The target was an ATP-binding protein from Gemmobacter, possibly a single domain of it.

Target sequence: MVFERSHFRADPVSVRAALQRFEQGSVLGPLGADHRDCVLLVLAEVLNNVAEHAYAGDAGPVAVALRLRGRSIEARVVDRGGVAPALGIGRACDPLALPEGGFGTGLIRTLASGICQESRMGCNILQFRMDVDNVA

Starting nanobody, numbered sequentially along the chain: EVQLQESGGGLVQAGGSLRLSCAASGSISGVLMLGWYRQAPGKQREVVAVILFGGTTKYVDSVKGRFTISRDNAKNTVYLQMNSLKPEDTAVYYCNVARDAGFREGEWGKGTLVTVSS

Backbone model:
């Protein structure tokens, strides 16, 4: 089982730096290029949405965990922003509840599966899964 | 910075075909992802098709089997072949890119209008 975790500030510079680290990291680095780029594109869209929306214009903390499980990458993105999702009452595993931005929610839904968003214990949690090829 | 210009839109009858073109001001051979998007009146912009650096293509379910995205690196052009068009495909179509490790979208152009009559 291959696992990688990082935490950083949700601002554009820090998000770019984190994506570069994951690209060369233990989970994504060994993947075939298109699969790695798919994961990075979805992760970028999610993280850029956090940077733009979760903290009402202030940079706040965000944590990302990636895991290779079988033939799937599982990702979890956690922020503590005061701007909670509209469905903050409970678990929202409906992709339509995802924030809009950049390339948009449609890109996330096109490239990823198992998309769930929830608010728990003062945190906003987004999870998604992507099927990938064998490690290069 | 790559600048993109969409063309090829027009009025077409349902069941017809159109080929959209997206001309780039610079080389697209190193671009991580190129995509076609559309925006119908009163709706949000949605992804239609993407093509990745390694050639992998992905499509929204509503166009699978009918639309084909392709790229010609020698001509710095991205294409969307649209077959079996339906009235619900009526929208302004846009292309855009993700170039590097930042994975930020480029600037959106004016798009090209596709109108499908019933």
């Amino acid at each position: 089982m291959v696992f990688e975790r990082s935490h950083f500030r949700a601002d554009p510079v820090s998000v770019r730096a984190a994506l570069q680290r994951f690209e060369q990291g233990s989970v994504l680095g060994p993947l075939g290029a298109d699969h790695r780029d798919c994961v990075l594109l979805v992760l970028a869209e999610v993280l850029n949405n956090v940077a733009e929306h979760a903290y009402a214009g202030d940079a706040g903390p965000v944590a990302v965990a990636l895991r290779l499980r079988g033939r799937s990458i599982e990702a979890r993105v956690v922020d503590r922003g005061g701007v909670a999702p509209a469905l903050g009452i409970g678990r929202a595993c409906d992709p339509l509840a995802l924030p809009e931005g950049g390339f948009g929610t449609g890109l996330i839904r096109t490239l990823a599966s198992g998309i769930c968003q929830e608010s728990r214990m003062g945190c906003n949690i987004l999870q998604f899964r992507m099927d990938v090829d064998n490690v290069a | 910075e790559v600048q993109l210009q969409e063309s090829g839109g027009g009025l077409v009858q349902a069941g017809g075909s159109l080929r959209l073109s997206c001309a780039a001001s610079g080389s697209i051979s190193g671009v991580l992802m190129l995509g076609w998007y559309r925006q119908a009146p009163g709706k949000q912009r949605e992804v239609v098709a993407v093509i990745l650096f390694g050639g992998t293509t992905k499509y929204v379910d509503s166009v699978k089997g009918r639309f084909t995205i392709s790229r010609d690196n020698a001509k710095n052009t991205v294409y969307l072949q649209m077959n079996s068009l339906k009235p619900e495909d009526t929208a302004v179509y846009y292309c855009n890119v993700a170039r590097d490790a930042g994975f930020r979208e480029g600037e959106w152009g004016k798009g090209t209008l596709v109108t499908v009559s019933s």

All structures and binding outcomes described here were predicted by computation, and none was measured.

The first round made the swap F53R in CDR2, which was expected to enhance affinity greatly. Phe53 had only grazed target Asp34, whereas Arg53 formed a salt bridge with target Asp37. A positive side chain probably suited this acidic stretch of helix better than an aromatic ring. Framework Gln44 also gained a hydrogen bond to the backbone of target Gly102. This design became the parent.

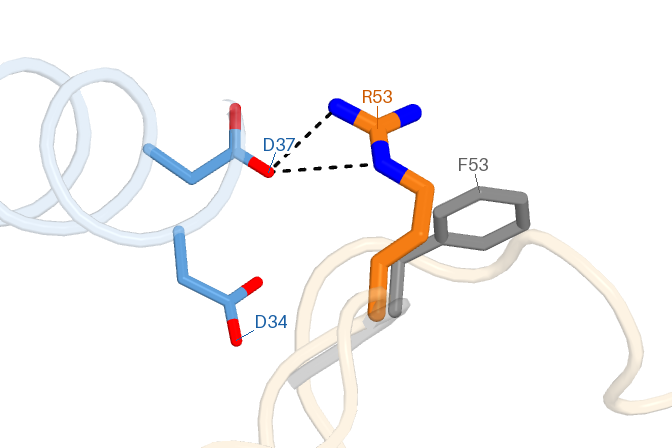
F53R is shown beside target Asp34 and Asp37, with the old side chain in gray, the new one in orange and target residues in blue. Each close-up shows one of several predicted models, with close polar atoms joined by dashes; the description keeps to bonds found in a majority of the models.

Round two tried L32V in CDR1, and predicted affinity improved. Valine rested against target Asp37 and Leu41 just as leucine had, while Ala101 in CDR3 gained a contact with Leu41. The shorter side chain may have let the neighboring loop settle closer. Val32 was carried forward.

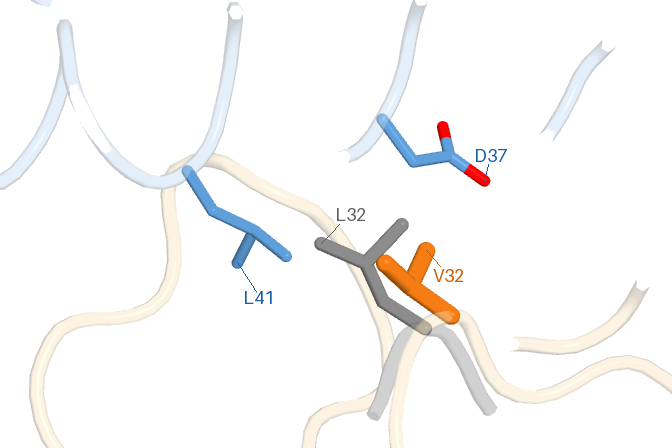
L32V is shown with target Asp37 and Leu41.

G55V+A101V, in round three, was expected to reduce affinity sharply. In CDR2, Val55 lost glycine's backbone hydrogen bond to target Asp34, and binder Gly54 and Thr56 lost theirs too. In CDR3, residue 101 moved from target Leu40 and Leu41 to Leu19 and Gln20 as the nanobody shifted. A branched residue may have distorted the glycine-rich turn, but either swap could have been responsible. Both were dropped.

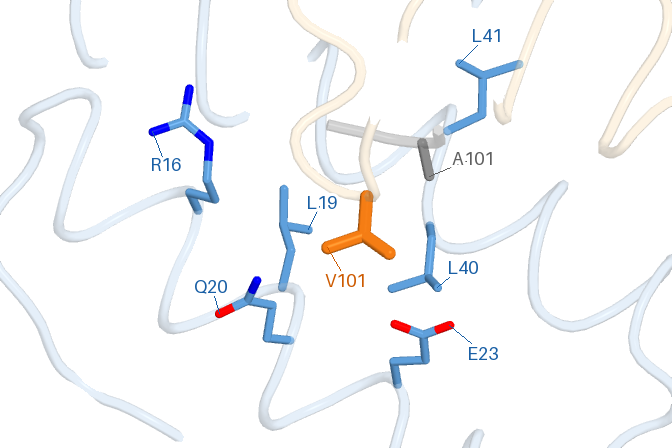
A101V is shown with target Leu19, Gln20, Leu40 and Leu41.

Round four combined L52F+G102T and left predicted affinity about the same. In CDR2, Phe52 kept leucine's contacts with target Asp34 and Cys38 and added Asp37 and Leu41. In CDR3, Thr102 leaned on target Leu19, which glycine had only brushed. Binder Val32 and Ala101 both lost Leu41, however, so the gains may simply have replaced existing packing. The parent stayed.

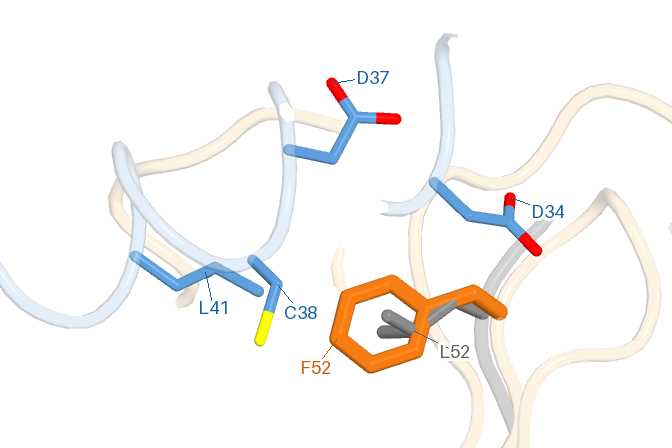
L52F is shown with target Asp34, Asp37, Cys38 and Leu41.

With L52D in round five, a large reduction in affinity was expected. Leu52 had lain against target Asp34 and Cys38, but the aspartate variant could not be placed reliably on the target. Replacing a hydrophobic group with a negative charge near Asp34 and Asp37 plausibly cost packing and added repulsion. Leucine was retained.

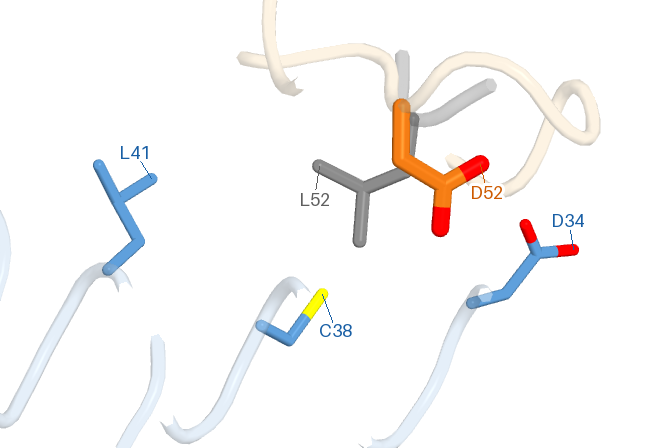
L52D is shown with target Asp34, Cys38 and Leu41.

Round six introduced M33V in CDR1, which was expected to reduce affinity substantially. Methionine had reached both target Leu41 and Leu107, while valine scarcely met Leu41. CDR3 suffered too: Ala101 left target Leu40 and Leu41, and Asp100 lost its salt bridge with target Arg16. Methionine's length and flexibility seemed necessary to span the two leucines, and it stayed.

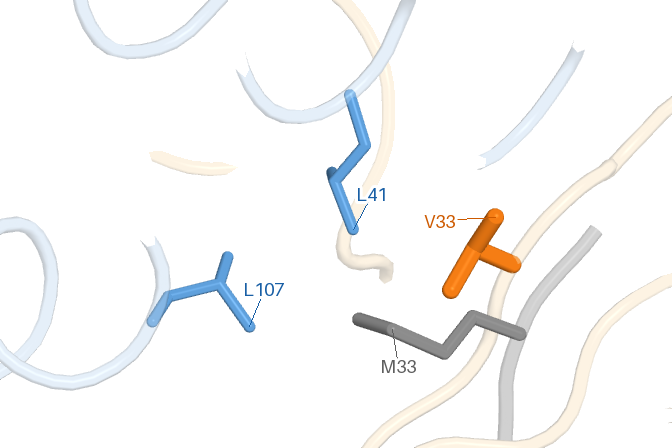
M33V is shown with target Leu41 and Leu107.

R104H in CDR3, the swap of round seven, made little difference to expected affinity. Arginine had formed salt bridges with target Glu45 and Glu52, hydrogen-bonded to Asn49 and packed against Asn48. Histidine kept that packing and hydrogen-bonded to Asn48 and Glu52. This polar patch apparently accepted hydrogen bonds in place of charge pairs. The parent kept Arg104.

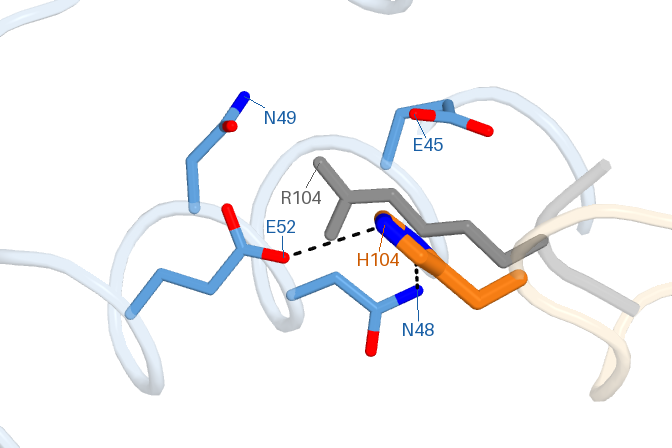
R104H is shown with target Glu45, Asn48, Asn49 and Glu52.

Round eight paired D100R+G102T in CDR3, and the pair was expected to enhance affinity. Residue 100 exchanged a salt bridge with target Arg16 for one with Glu23, against which it also packed. Thr102, like the glycine, made only glancing contact.

The nanobody shifted, and its framework engaged a target loop: binder Tyr37 met Thr105, Gln44 met Gly101, and Val47 formed a backbone-to-backbone hydrogen bond with Thr105. Some packing on target Leu40, Leu41 and Gly106 was lost. The new charge pair and loop contacts may explain the gain, though neither swap was tested alone. Both entered the parent.

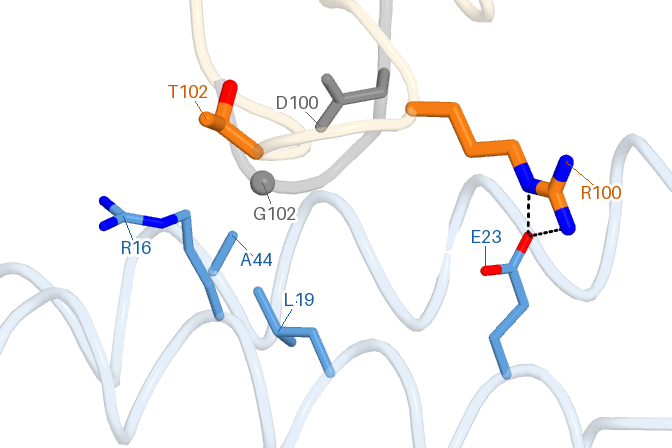
D100R+G102T is shown with target Arg16, Leu19, Glu23 and Ala44.

For A98F+R104W in round nine, the prediction was a steep fall in affinity. In CDR3, Ala98 had hardly touched target Leu41, and Phe98 reached the target's Phe103. Trp104 abandoned arginine's polar contacts with target Asn48 and Glu52 for target Leu41, Phe103 and Leu107. The binder moved and lost the three framework contacts gained in round eight. Added aromatic packing apparently could not repay these losses, and the pair was discarded.

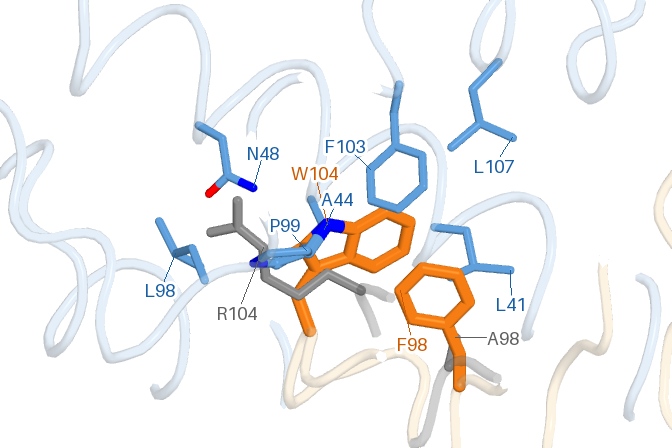
A98F+R104W is shown with target Leu41, Asn48, Phe103 and Leu107.

Round ten tested T56L in CDR2, with essentially no change in expected affinity. Leucine lacked threonine's side-chain hydrogen bond to target Asp34 but kept the backbone bond and the packing. Elsewhere, binder Arg104 lost its hydrogen bond to target Asn48. The hydroxyl at position 56 seemed dispensable, but the swap offered no gain and was not adopted.

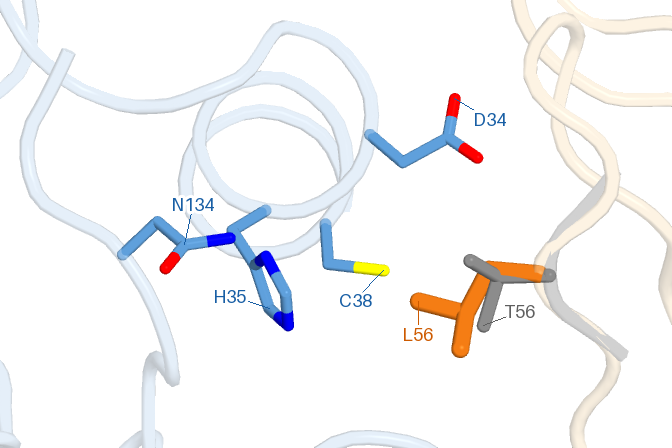
T56L is shown with target Asp34, His35 and Cys38.

In round eleven, V32K+G54K was expected to reduce affinity severely. Lys32 kept valine's packing on target Asp37 and added salt bridges with Glu23 and Asp37. Lys54 preserved the backbone bond to target Asp34 and lay against Ala33 and Asp34. Yet the binding position changed, and the framework lost its contacts with target Gly101 and Thr105, which may have outweighed the new charge pairs. Neither lysine was kept.

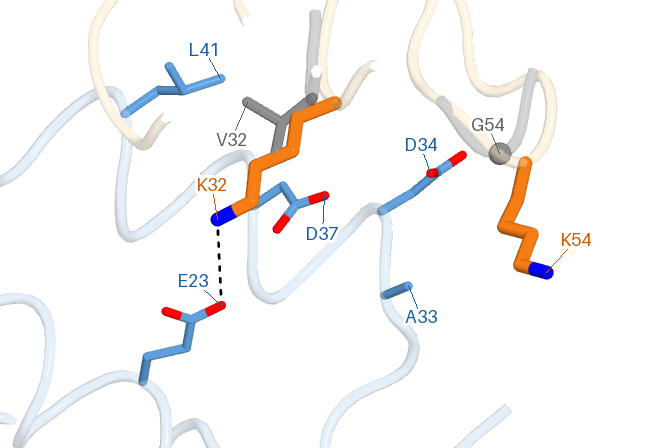
V32K+G54K is shown with target Glu23, Ala33, Asp34 and Asp37.

V32K alone, in round twelve, also lowered predicted affinity sharply. Lysine still packed on target Asp37 and added a salt bridge to Glu23, but the nanobody again moved and shed the same framework contacts. This swap was therefore enough for a large loss, leaving the effect of G54K unresolved. Lysine may have been too long here, or may have competed with binder Arg100 for Glu23. Val32 remained.

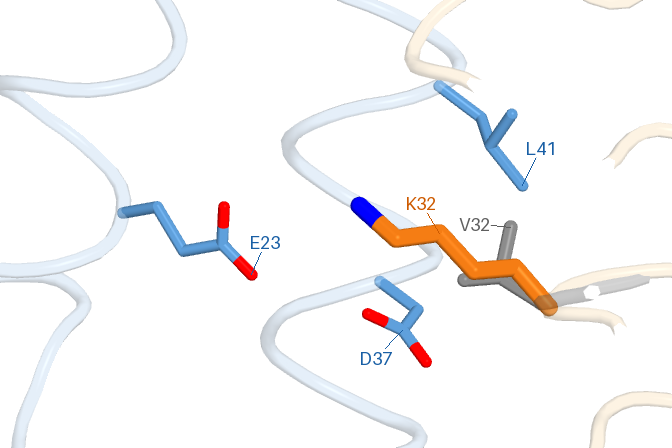
V32K is shown with target Glu23, Asp37 and Leu41.

Round thirteen brought L52P+F103Y, and expected affinity fell far below the parent's. Pro52 still touched target Asp34 but lost Cys38. In CDR3, Tyr103 kept target Leu40 and Leu41 but gave up phenylalanine's contacts with Glu23 and Asp37. The binder's Arg53 salt bridge and Gly55 backbone bond also disappeared. Proline may have bent CDR2 out of position, although the tyrosine could have contributed. The parent was unchanged.

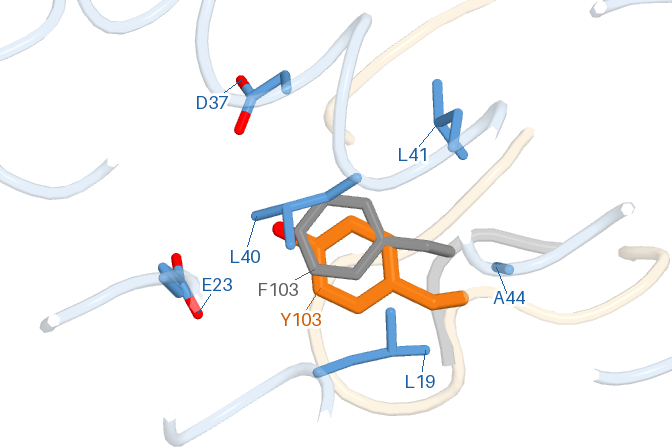
F103Y is shown with target Glu23, Asp37, Leu40 and Leu41.

L52F+T56L, in round fourteen, was expected to leave affinity roughly level. Phe52 again extended to target Asp37 and Leu41, while Leu56 kept the backbone bond to Asp34, lost the side-chain bond and reached His35. The salt bridge with Asp37 passed from binder Arg53 to Arg100, and binder Met33 lost target Leu107. As in round four, contacts seemed to be redistributed without net benefit, and neither swap was kept.

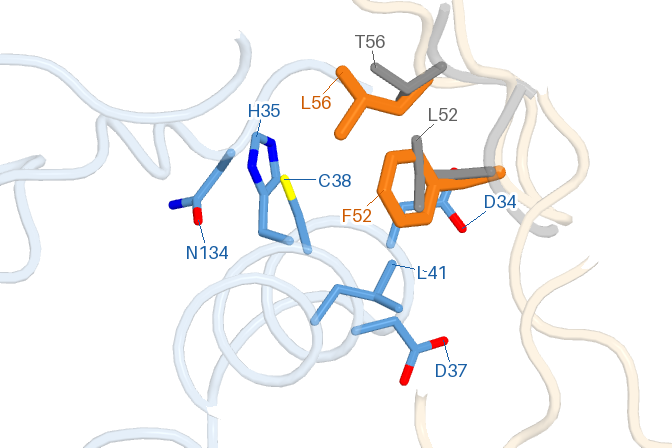
L52F+T56L is shown with target Asp34, His35, Asp37, Cys38 and Leu41.

Round fifteen tried E105F in CDR3, which was expected to reduce affinity. Glutamate had hydrogen-bonded to target Thr105, whereas phenylalanine packed on target Phe103 and Leu107. Hydrophobic contacts appeared elsewhere, but binder Tyr37 and Val47 both let go of Thr105. The glutamate had probably helped hold that loop against the framework, and it was retained.

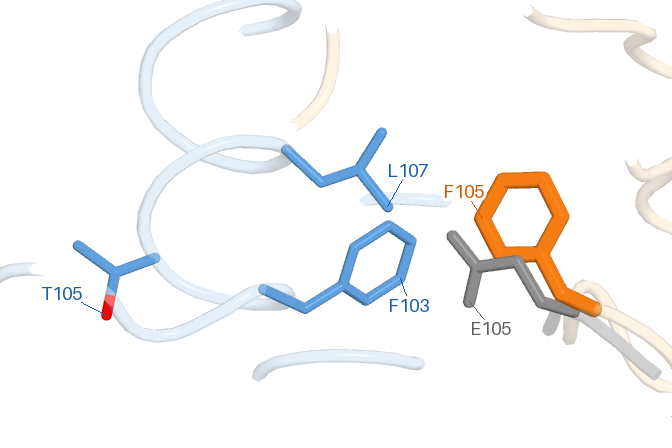
E105F is shown with target Phe103, Thr105 and Leu107.

A large drop in predicted affinity followed V32Y in round sixteen. Tyrosine kept the packing on target Asp37 and hydrogen-bonded to Glu23. However, binder Arg100 and Phe103 lost their packing on Glu23, and Leu52 lost target Cys38. The ring probably crowded its neighbors, consistent with valine also outperforming leucine and lysine here. The swap was rejected.

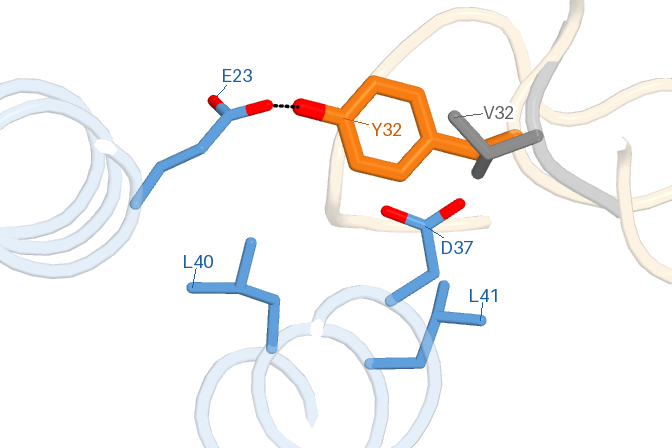
V32Y is shown with target Glu23, Asp37, Leu40 and Leu41.

Round seventeen made T56S, with no appreciable effect expected on affinity. Serine reproduced both of threonine's hydrogen bonds to target Asp34, as well as its packing. Together with T56L, this suggested that the backbone mattered more than the side chain at this position. Thr56 stayed.

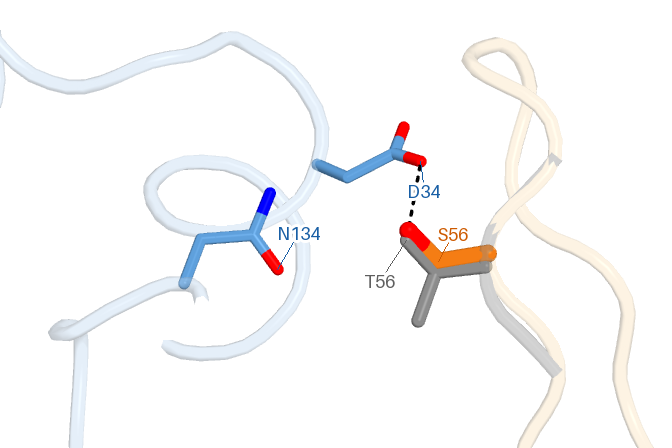
T56S is shown with target Asp34 and Asn134.

The best design was the parent from round eight, carrying L32V+F53R+D100R+G102T. It had a confidently modelled interface and was expected to bind far more strongly than the starting nanobody.

Final sequence: EVQLQESGGGLVQAGGSLRLSCAASGSISGVVMLGWYRQAPGKQREVVAVILRGGTTKYVDSVKGRFTISRDNAKNTVYLQMNSLKPEDTAVYYCNVARRATFREGEWGKGTLVTVSS

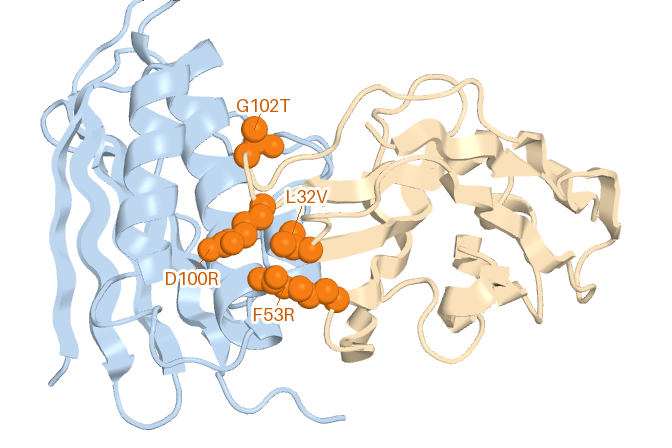
The whole final complex is shown with the target in pale blue, the binder in pale orange and the side chains that differ from the start as orange spheres.

Overall, the predictions favored a binder that met the target's acidic residues with well-placed arginines: Arg53 at target Asp37, despite nearby Arg36, and Arg100 at target Glu23, the latter tested only alongside Thr102. They favored an intact Gly54–Gly55–Thr56 turn offering its backbone to target Asp34, with some freedom in the side chain at 56. Hydrophobic packing came from binder Leu52 on target Cys38, the long Met33 across target Leu41 and Leu107, and binder Phe103 on target Leu40 and Leu41. Binder position 32 did best with a small hydrophobic residue, position 104 with a hydrogen-bonding one facing target Asn48 and Glu52, and position 105 with glutamate, which joined framework Tyr37 and Val47 in holding target Thr105.

The predictions disfavored long or bulky residues at binder position 32, a shortened side chain at 33, a negative charge at 52 and phenylalanine at 105. G55V+A101V, A98F+R104W and L52P+F103Y were unfavorable as pairs, with the blame unassigned. New salt bridges or aromatic contacts did not raise expected affinity when they came at the expense of the hold on target Asp34 or Thr105.